# Reshaping a minibinder around a phenylalanine of a TfoX domain

A phenylalanine, set in a loop just beyond a strand bearing two arginines and a methionine, was the landmark of this site. It belonged to our target, a TfoX N-terminal domain-containing protein from Hyphomicrobiales, and facing it was an 88-residue minibinder. Every structure and binding effect described here was computed, and none was measured in a laboratory.

The target: MDAEAIRDVFQAFGSVGIRRMFGGQGIYRDGVMFALESDGALYLKADDETVDRFRDRGSQPFSYRTKDGRTTIMSYWLIPESALDDPEDAADLACAALGAALRSKASGMKKAKKPLSTRRPRKSVSEPAL

The starting binder: ELYYLGVVEIDPEVVRKLRENPNYYAVLEGPNGEIIDIEKGTAYEEDGVLYARAFYLDSDGDIFDVEPYIDLDDEDDESVKAEVYIIQ

A model of the two together, with the target as the first chain:
Amino acid sequence: MDAEAIRDVFQAFGSVGIRRMFGGQGIYRDGVMFALESDGALYLKADDETVDRFRDRGSQPFSYRTKDGRTTIMSYWLIPESALDDPEDAADLACAALGAALRSKASGMKKAKKPLSTRRPRKSVSEPAL
Amino acid sequence: ELYYLGVVEIDPEVVRKLRENPNYYAVLEGPNGEIIDIEKGTAYEEDGVLYARAFYLDSDGDIFDVEPYIDLDDEDDESVKAEVYIIQ
């Protein structure tokens, strides 16, 4: 799926950012990744609050095989086929996906991030090591 | 806010290719088998440091925006170290 096709699917949702990653594309709203495209298929972020909407419509999560042979299942679920031709349905699902992405970002920040006393990089600071 | 993730060792050949061409497709493995994908066209040098934007795929399948920083003056013949920070 090219970027124009992705923007067309989300035309009723509004503006999205698209960045190439891992051989596919990540789809962002306001710097928050809420969807991914892989191999021509579009997947939306879901969590416990939203996943039943995808499951009830016959969707399944994106998965990939790691180099050690294990299968990793991501929290991105295939967009229902009917939503690809229905901008309002796609917008409703995208809103749910953005909500799930924001909740995941907030939860991860509380669990995973302890303040470290290590230095932070400063891109704009003059560095004498030049 | 940036949070320090850790250090990733990089093949010096990959570093050299990124310096020659910011669009060089570079995929790095993290210390626990995670995958780091350098976003094409984002690598640049400033003050002896190679900067880039990247995507970090952790072992649970979660994707993060990160910035690897490579001190070009701290070279090792066998590997180059990148300090990796998560972007919030």

That phenylalanine was F22, and the binder surrounded it with I35, D37, F55, L57 and I63. Nearby, binder E39 and D65 formed salt bridges with target R19, while other binder residues met the target's C-terminal tail. Each step began from the parent sequence, meaning the best design up to that point, and was judged against it.

## Step 1: F55E/E67G

We begin with two changes in the binder's strands. F55, which lay against target R19, M21 and F22, became glutamate, and E67, which had no steady partner, became glycine. The variant was predicted to bind far worse, and no reliable pose emerged. A charge probably suited that greasy patch poorly, though glycine could also have loosened its strand.

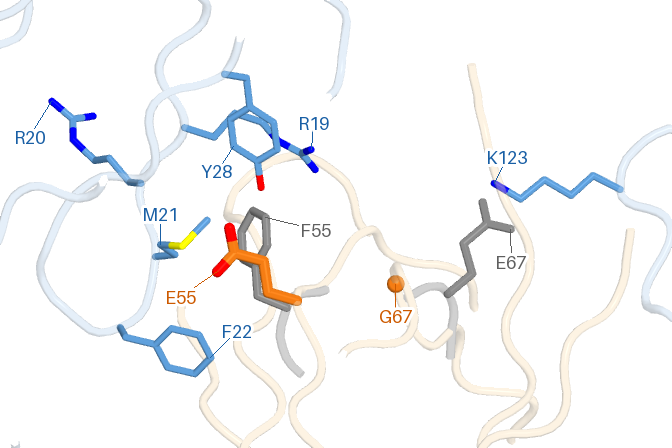
F55E/E67G overlaid on the parent pose near target R19, M21, F22 and K123, with old side chains gray, new ones orange and target residues blue. Here and below, any dashes link polar atoms that lie close in one sampled model; some don't hold up in repeat predictions, and the text doesn't count them.

## Step 2: Y44F

Binder Y44 only grazed target K123, and this change simply removed its hydroxyl. The design underperformed in silico. The model could not place it with confidence, and so faint an original contact offered little explanation.

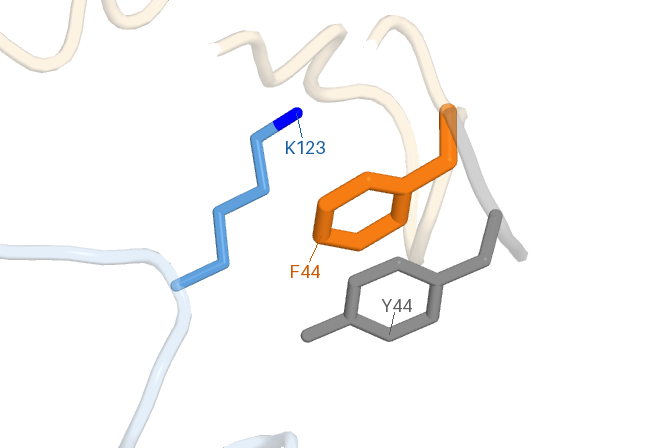
Y44F beside target K123.

## Step 3: I35V/Y85L

Binder I35 touched target F22, while Y85 rested on target P121 and hydrogen-bonded to the backbone of R119. With valine and leucine in their places, the design was far less likely to bind, by the model. Its position on the target was uncertain. Thinner cover for F22 or a lost hydrogen bond to the tail could each have been responsible.

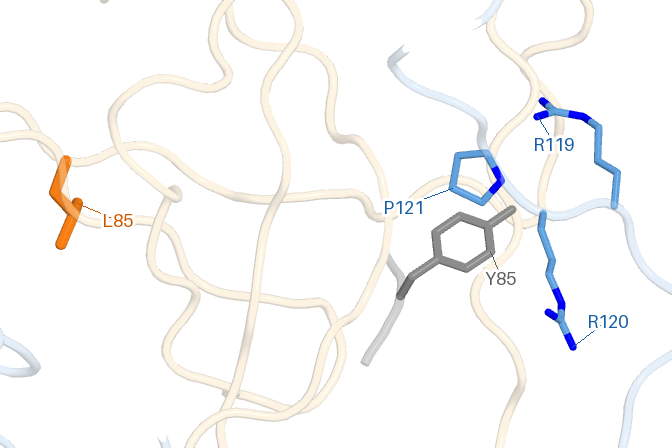
Y85L overlaid on the parent pose, with target R119, R120 and P121.

## Step 4: G61D/Y69E

Two acids entered the binder's seventh strand, replacing G61, which brushed target Y64, T72 and M74, and Y69, which leaned on target P121. Predicted binding was far worse, with no convincing complex. Position 61 may have lacked room for a side chain, or the proline may have needed its aromatic partner.

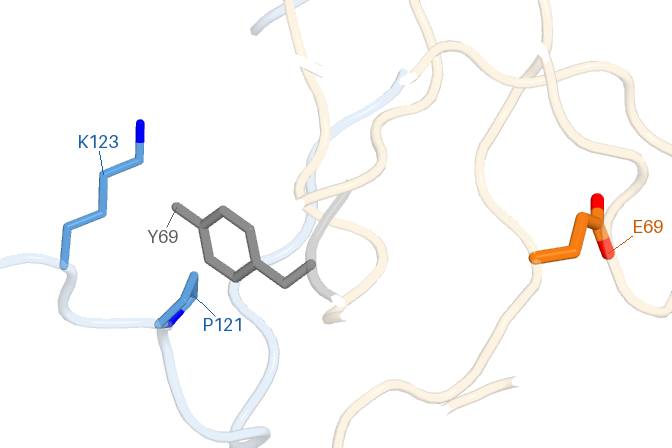
Y69E overlaid on the parent pose, near target P121 and K123.

## Step 5: D73F

What about a binder loop residue with no steady hold on the target? Exchanging D73 for phenylalanine made the design underperform badly in silico, without a dependable pose. The contacts did not explain this, although the aspartate may have helped shape its loop.

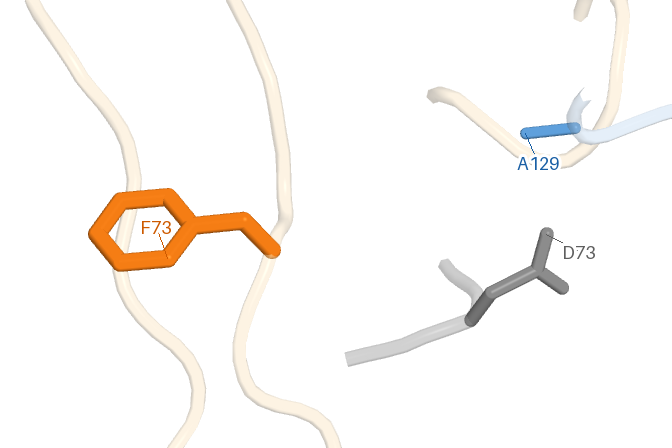
D73F overlaid on the parent pose, near target A129.

## Step 6: E1G/E67Y

Neither of these binder glutamates had a steady contact with the target. One became glycine and the other tyrosine, and the pair was predicted to bind better, so both entered the parent sequence.

G1 still had no regular partner, but Y67 settled against target P128 and the pose shifted. Binder L2 now met target V125 and E127, and binder Y4 left target L116 for a hydrogen bond to the backbone of R119. Aromatic rings pack well on prolines, which made the tyrosine a plausible cause, though this step alone could not separate the two changes.

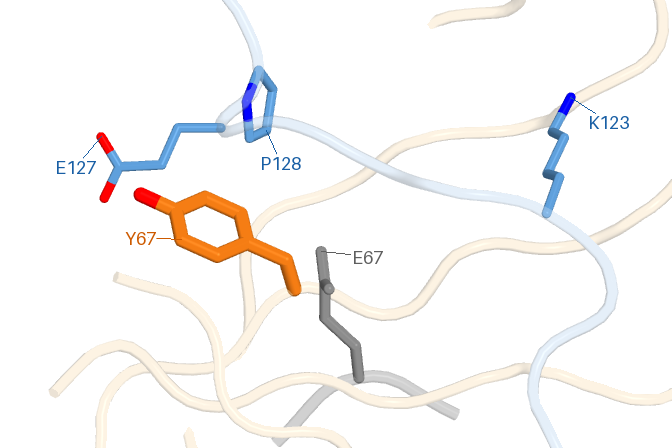
E67Y with target K123, E127 and P128.

## Step 7: Y3Q/D37A

Binder D37 both touched target F22 and hydrogen-bonded to its backbone. It became alanine, while Y3, with no stable target contact, became glutamine. By the model, binding was far less likely, and no trustworthy pose remained. Alanine could not supply that side-chain hydrogen bond, but losing Y3 might also have disturbed the binder's fold.

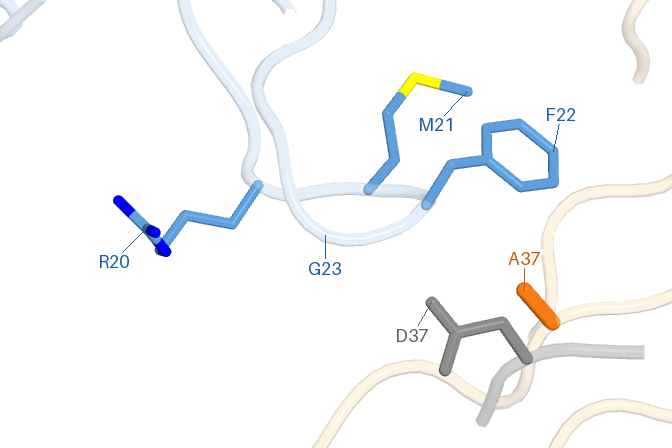
D37A beside the target stretch from R20 to G23.

## Step 8: D37I/Y51Q

The same partner of target F22 next became isoleucine, and binder Y51, which made no lasting contact, became glutamine. This pair fell far below the parent sequence in silico and could not be placed reliably. Perhaps nonpolar bulk was no substitute for the hydrogen bond, or perhaps the binder needed Y51 internally.

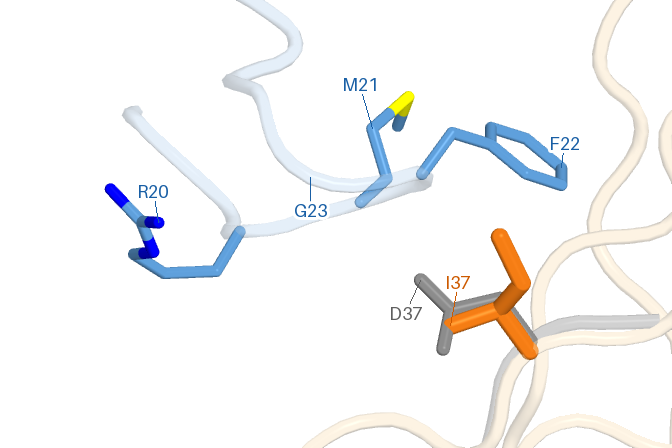
D37I overlaid on the parent pose, with target M21, F22 and G23.

## Step 9: E75L

Binder E75 sat in a loop without a steady target partner. With leucine there, the design outperformed the parent sequence in silico, and the change was kept. L75 had no steady partner either, but binder Y44 gained a hydrogen bond to the backbone of target A129. Any benefit was presumably indirect, perhaps through the shape of the loop.

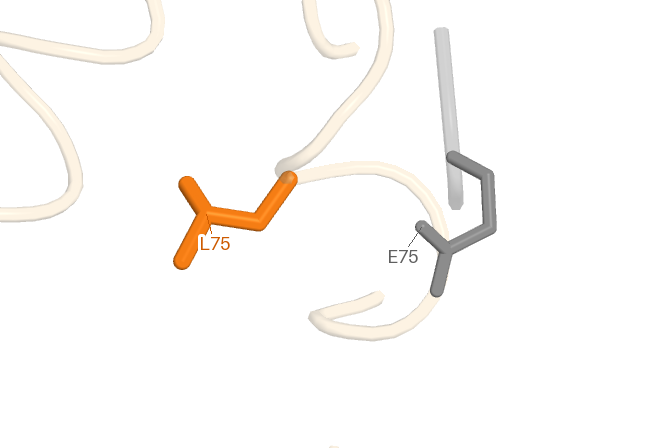
E75L, with the earlier binder overlaid on the new pose and no target residue close enough to draw.

## Step 10: Y67E

By now binder Y67 lay against both P128 and L130 of the target, and this step restored the original glutamate. The result was predicted to bind far worse and had no well-defined pose. Because G1 stayed in place, this isolated the tyrosine and suggested that its ring helped hold the nonpolar end of the tail.

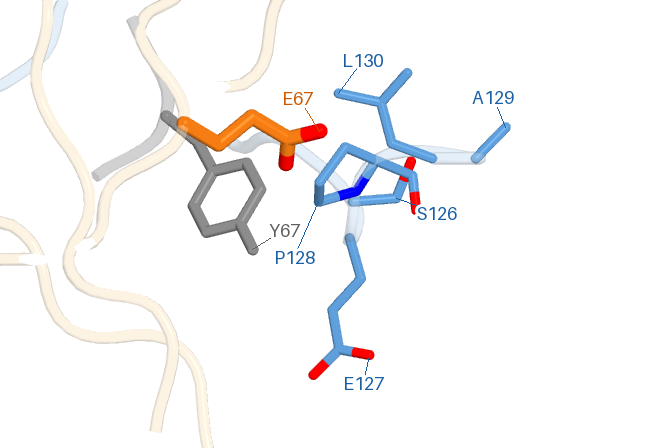
Y67E overlaid on the parent pose, along target S126 to L130.

## Step 11: E39S/F64Y

Serine replaced binder E39, the salt-bridge partner of target R19, and binder F64, which touched target K113, gained a hydroxyl. The model rated the variant far less likely to bind and left its placement unresolved. Losing the charge pair was a reasonable suspect, though the added hydroxyl could not be cleared.

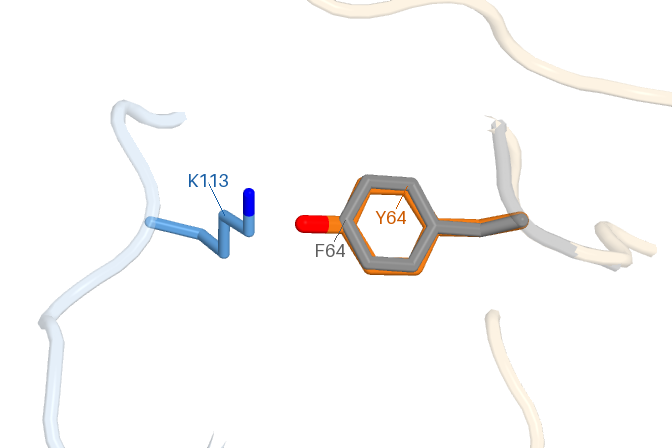
F64Y overlaid on the parent pose, beside target K113.

## Step 12: L2A/D37N

Binder L2, spanning target V125, S126 and E127, was cut back to alanine, while D37, at target F22, became its neutral amide. The design underperformed by a wide margin in silico.

N37 kept both the packing and the hydrogen bond, but A2 scarcely reached V125, and binder Y4 lost its hold on target R119 and R120. New salt bridges from binder D60 and D62 to target K111 did not compensate. The pattern pointed toward a loosened tail, without excluding a role for the charge at position 37.

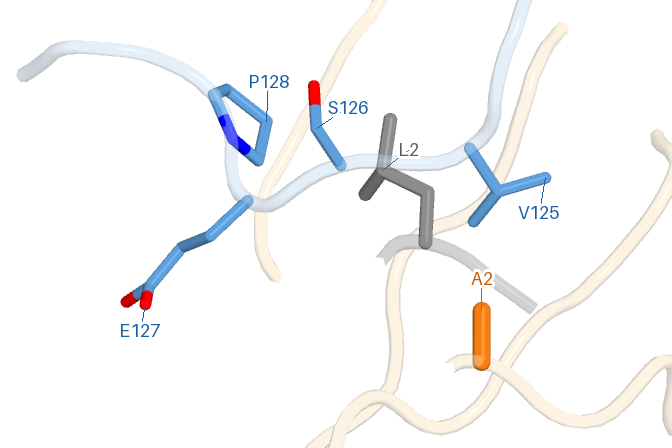
L2A with target V125, S126, E127 and P128.

## Step 13: D37E

Here binder D37, still paired with target F22, kept its charge and grew by one carbon. Predicted binding was about the same, so the parent sequence stood. E37 preserved both contacts with F22 and also touched target M21. Elsewhere, binder D65 gained a hydrogen bond to target Y28, while packing at target K67, L116 and S126 was reduced. The site apparently accepted either acid.

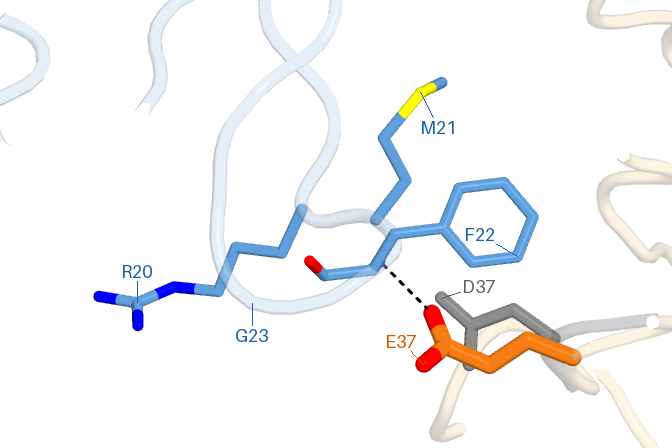
D37E beside target R20, M21, F22 and G23.

## Step 14: D37E/V84I

The same change at target F22 now came with isoleucine in place of binder V84, which rested on target L116. This combination was more likely to bind, by the model, and became the parent sequence.

E37 and I84 kept their predecessors' partners. Binder F55 gained contact with target R20, and binder K40 no longer sat near that like charge, although a hydrogen bond from binder N32 to target R70 disappeared. Since D37E alone had been neutral, the gain probably came from isoleucine fitting L116 more fully, at least with E37 present.

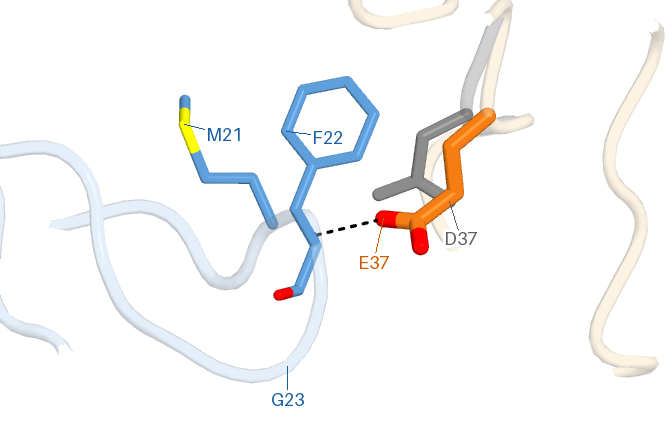
D37E with target M21, F22 and G23.

## Step 15: E29L/D65H

Two binder acids were exchanged together: E29, which formed a salt bridge with target K67, and D65, which formed one with target R19. With leucine and histidine, predicted binding dropped sharply. No credible pose was found, plausibly because both basic residues had lost a partner, though the cost of each change was unknown.

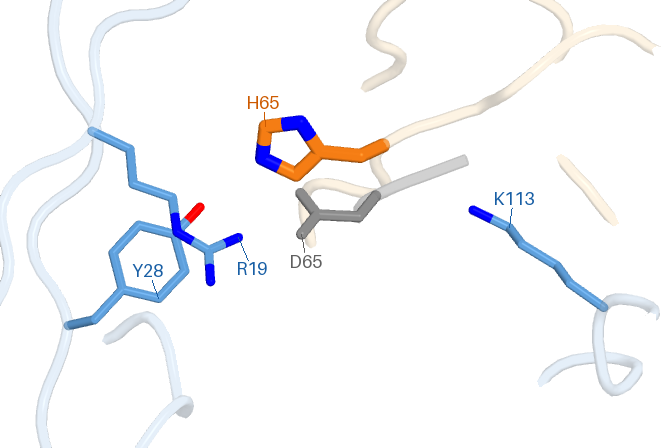
D65H near target R19, Y28 and K113.

## Step 16: D65T/I86H

This time D65, the binder's bridge to target R19, became threonine, and I86, without a steady target contact, became histidine. The variant underperformed heavily in silico. T65 still hydrogen-bonded to R19, H86 found no regular partner, and binder L2 slipped off target S126. A neutral hydrogen bond may have been a poor replacement for a charge pair, or histidine may have unsettled its strand.

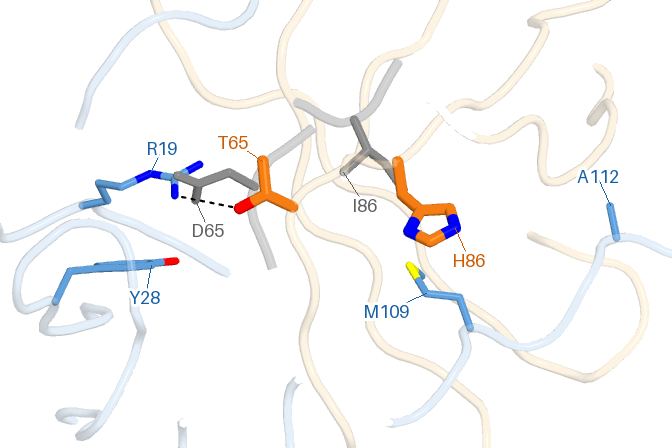
D65T/I86H with target R19, Y28, M109 and A112.

## Step 17: F55E

Binder F55 now lay across the whole target stretch from R19 to F22, and it became glutamate with no accompanying change. The model made binding far less likely and gave no secure pose. This change was therefore damaging by itself. Even beside two arginines, the position seemed to call for a broad nonpolar face more than a negative charge.

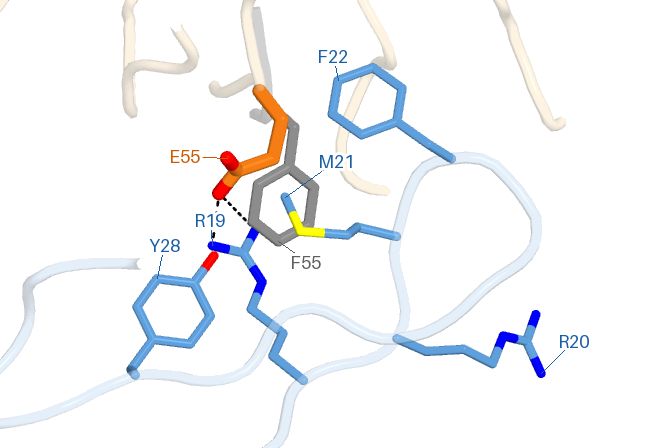
F55E among target R19, R20, M21, F22 and Y28.

## Step 18: L57Y/I87V

Binder L57, touching target F22 and Y64, grew into tyrosine, while binder I87, touching target P128, shrank to valine. The pair was predicted to bind far worse, and its arrangement on the target was unclear. Crowding near F22 and weaker packing on the proline were both possible causes.

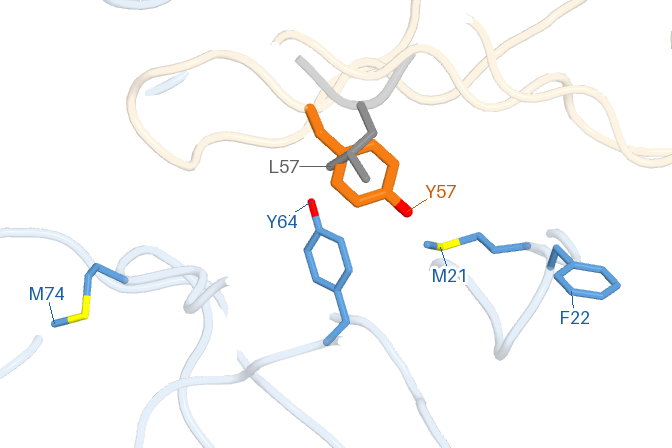
L57Y with target M21, F22, Y64 and M74.

## Step 19: Y69L

In this parent sequence, binder Y69 pressed against target V125 and hydrogen-bonded to the backbone of S126. Leucine in its place underperformed greatly in silico. L69 still met V125, but the hydrogen bond was gone, as were links from binder V7, F55 and D74 to target S117, R20 and R122, respectively. Tyrosine's reach and hydroxyl probably helped keep the tail aligned.

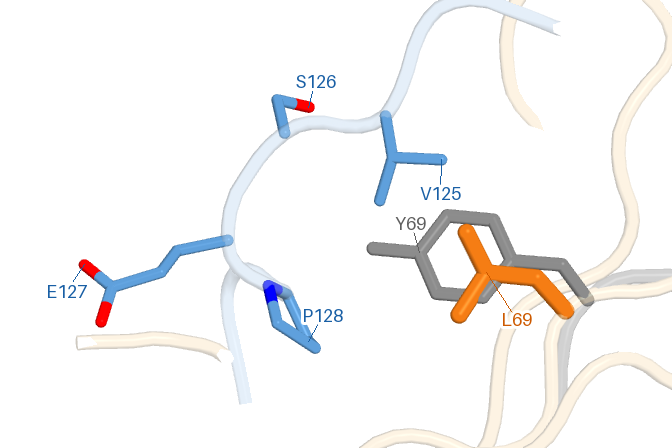
Y69L along target V125 to P128.

## The resulting design: E1G/D37E/E67Y/E75L/V84I

The best design was the one from step 14, which also carried the changes from steps 6 and 9. It was predicted to bind far better than the starting binder, with a confidently modelled interface.

Its sequence: GLYYLGVVEIDPEVVRKLRENPNYYAVLEGPNGEIIEIEKGTAYEEDGVLYARAFYLDSDGDIFDVYPYIDLDDLDDESVKAEIYIIQ

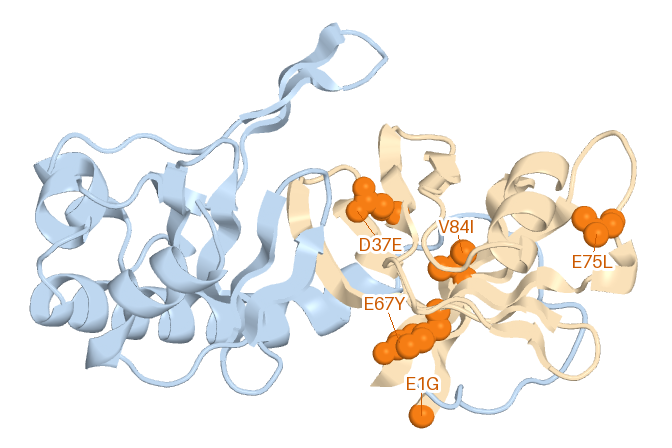
The whole final complex, with the target pale blue, the binder pale orange and the side chains that differ from the start as orange spheres.

## What this target wanted from a binder

Around target M21 and F22, the predictions favored a nonpolar cluster of binder I35, F55, L57 and I63, with the clearest evidence for F55. Beside it, either aspartate or glutamate at position 37 could hydrogen-bond to the target backbone. They also favored keeping acids at binder positions 39 and 65, opposite target R19, and at 29, opposite target K67, although those were tested only in paired changes.

Along the target's tail, the model preferred tyrosine at binder position 67 for P128 and L130, and tyrosine at 69 for V125 and the backbone of S126. It also favored tyrosine over phenylalanine at 44, isoleucine at 84 against target L116 and, less certainly, leucine at 2.

Away from the contacts there was no simple rule, since leucine at loop position 75 helped in silico while phenylalanine at 73 hurt. At the interface, the predictions argued against putting acids in place of the packing aromatic rings, trimming side chains that held the tail, and removing the partners of the target's positive charges.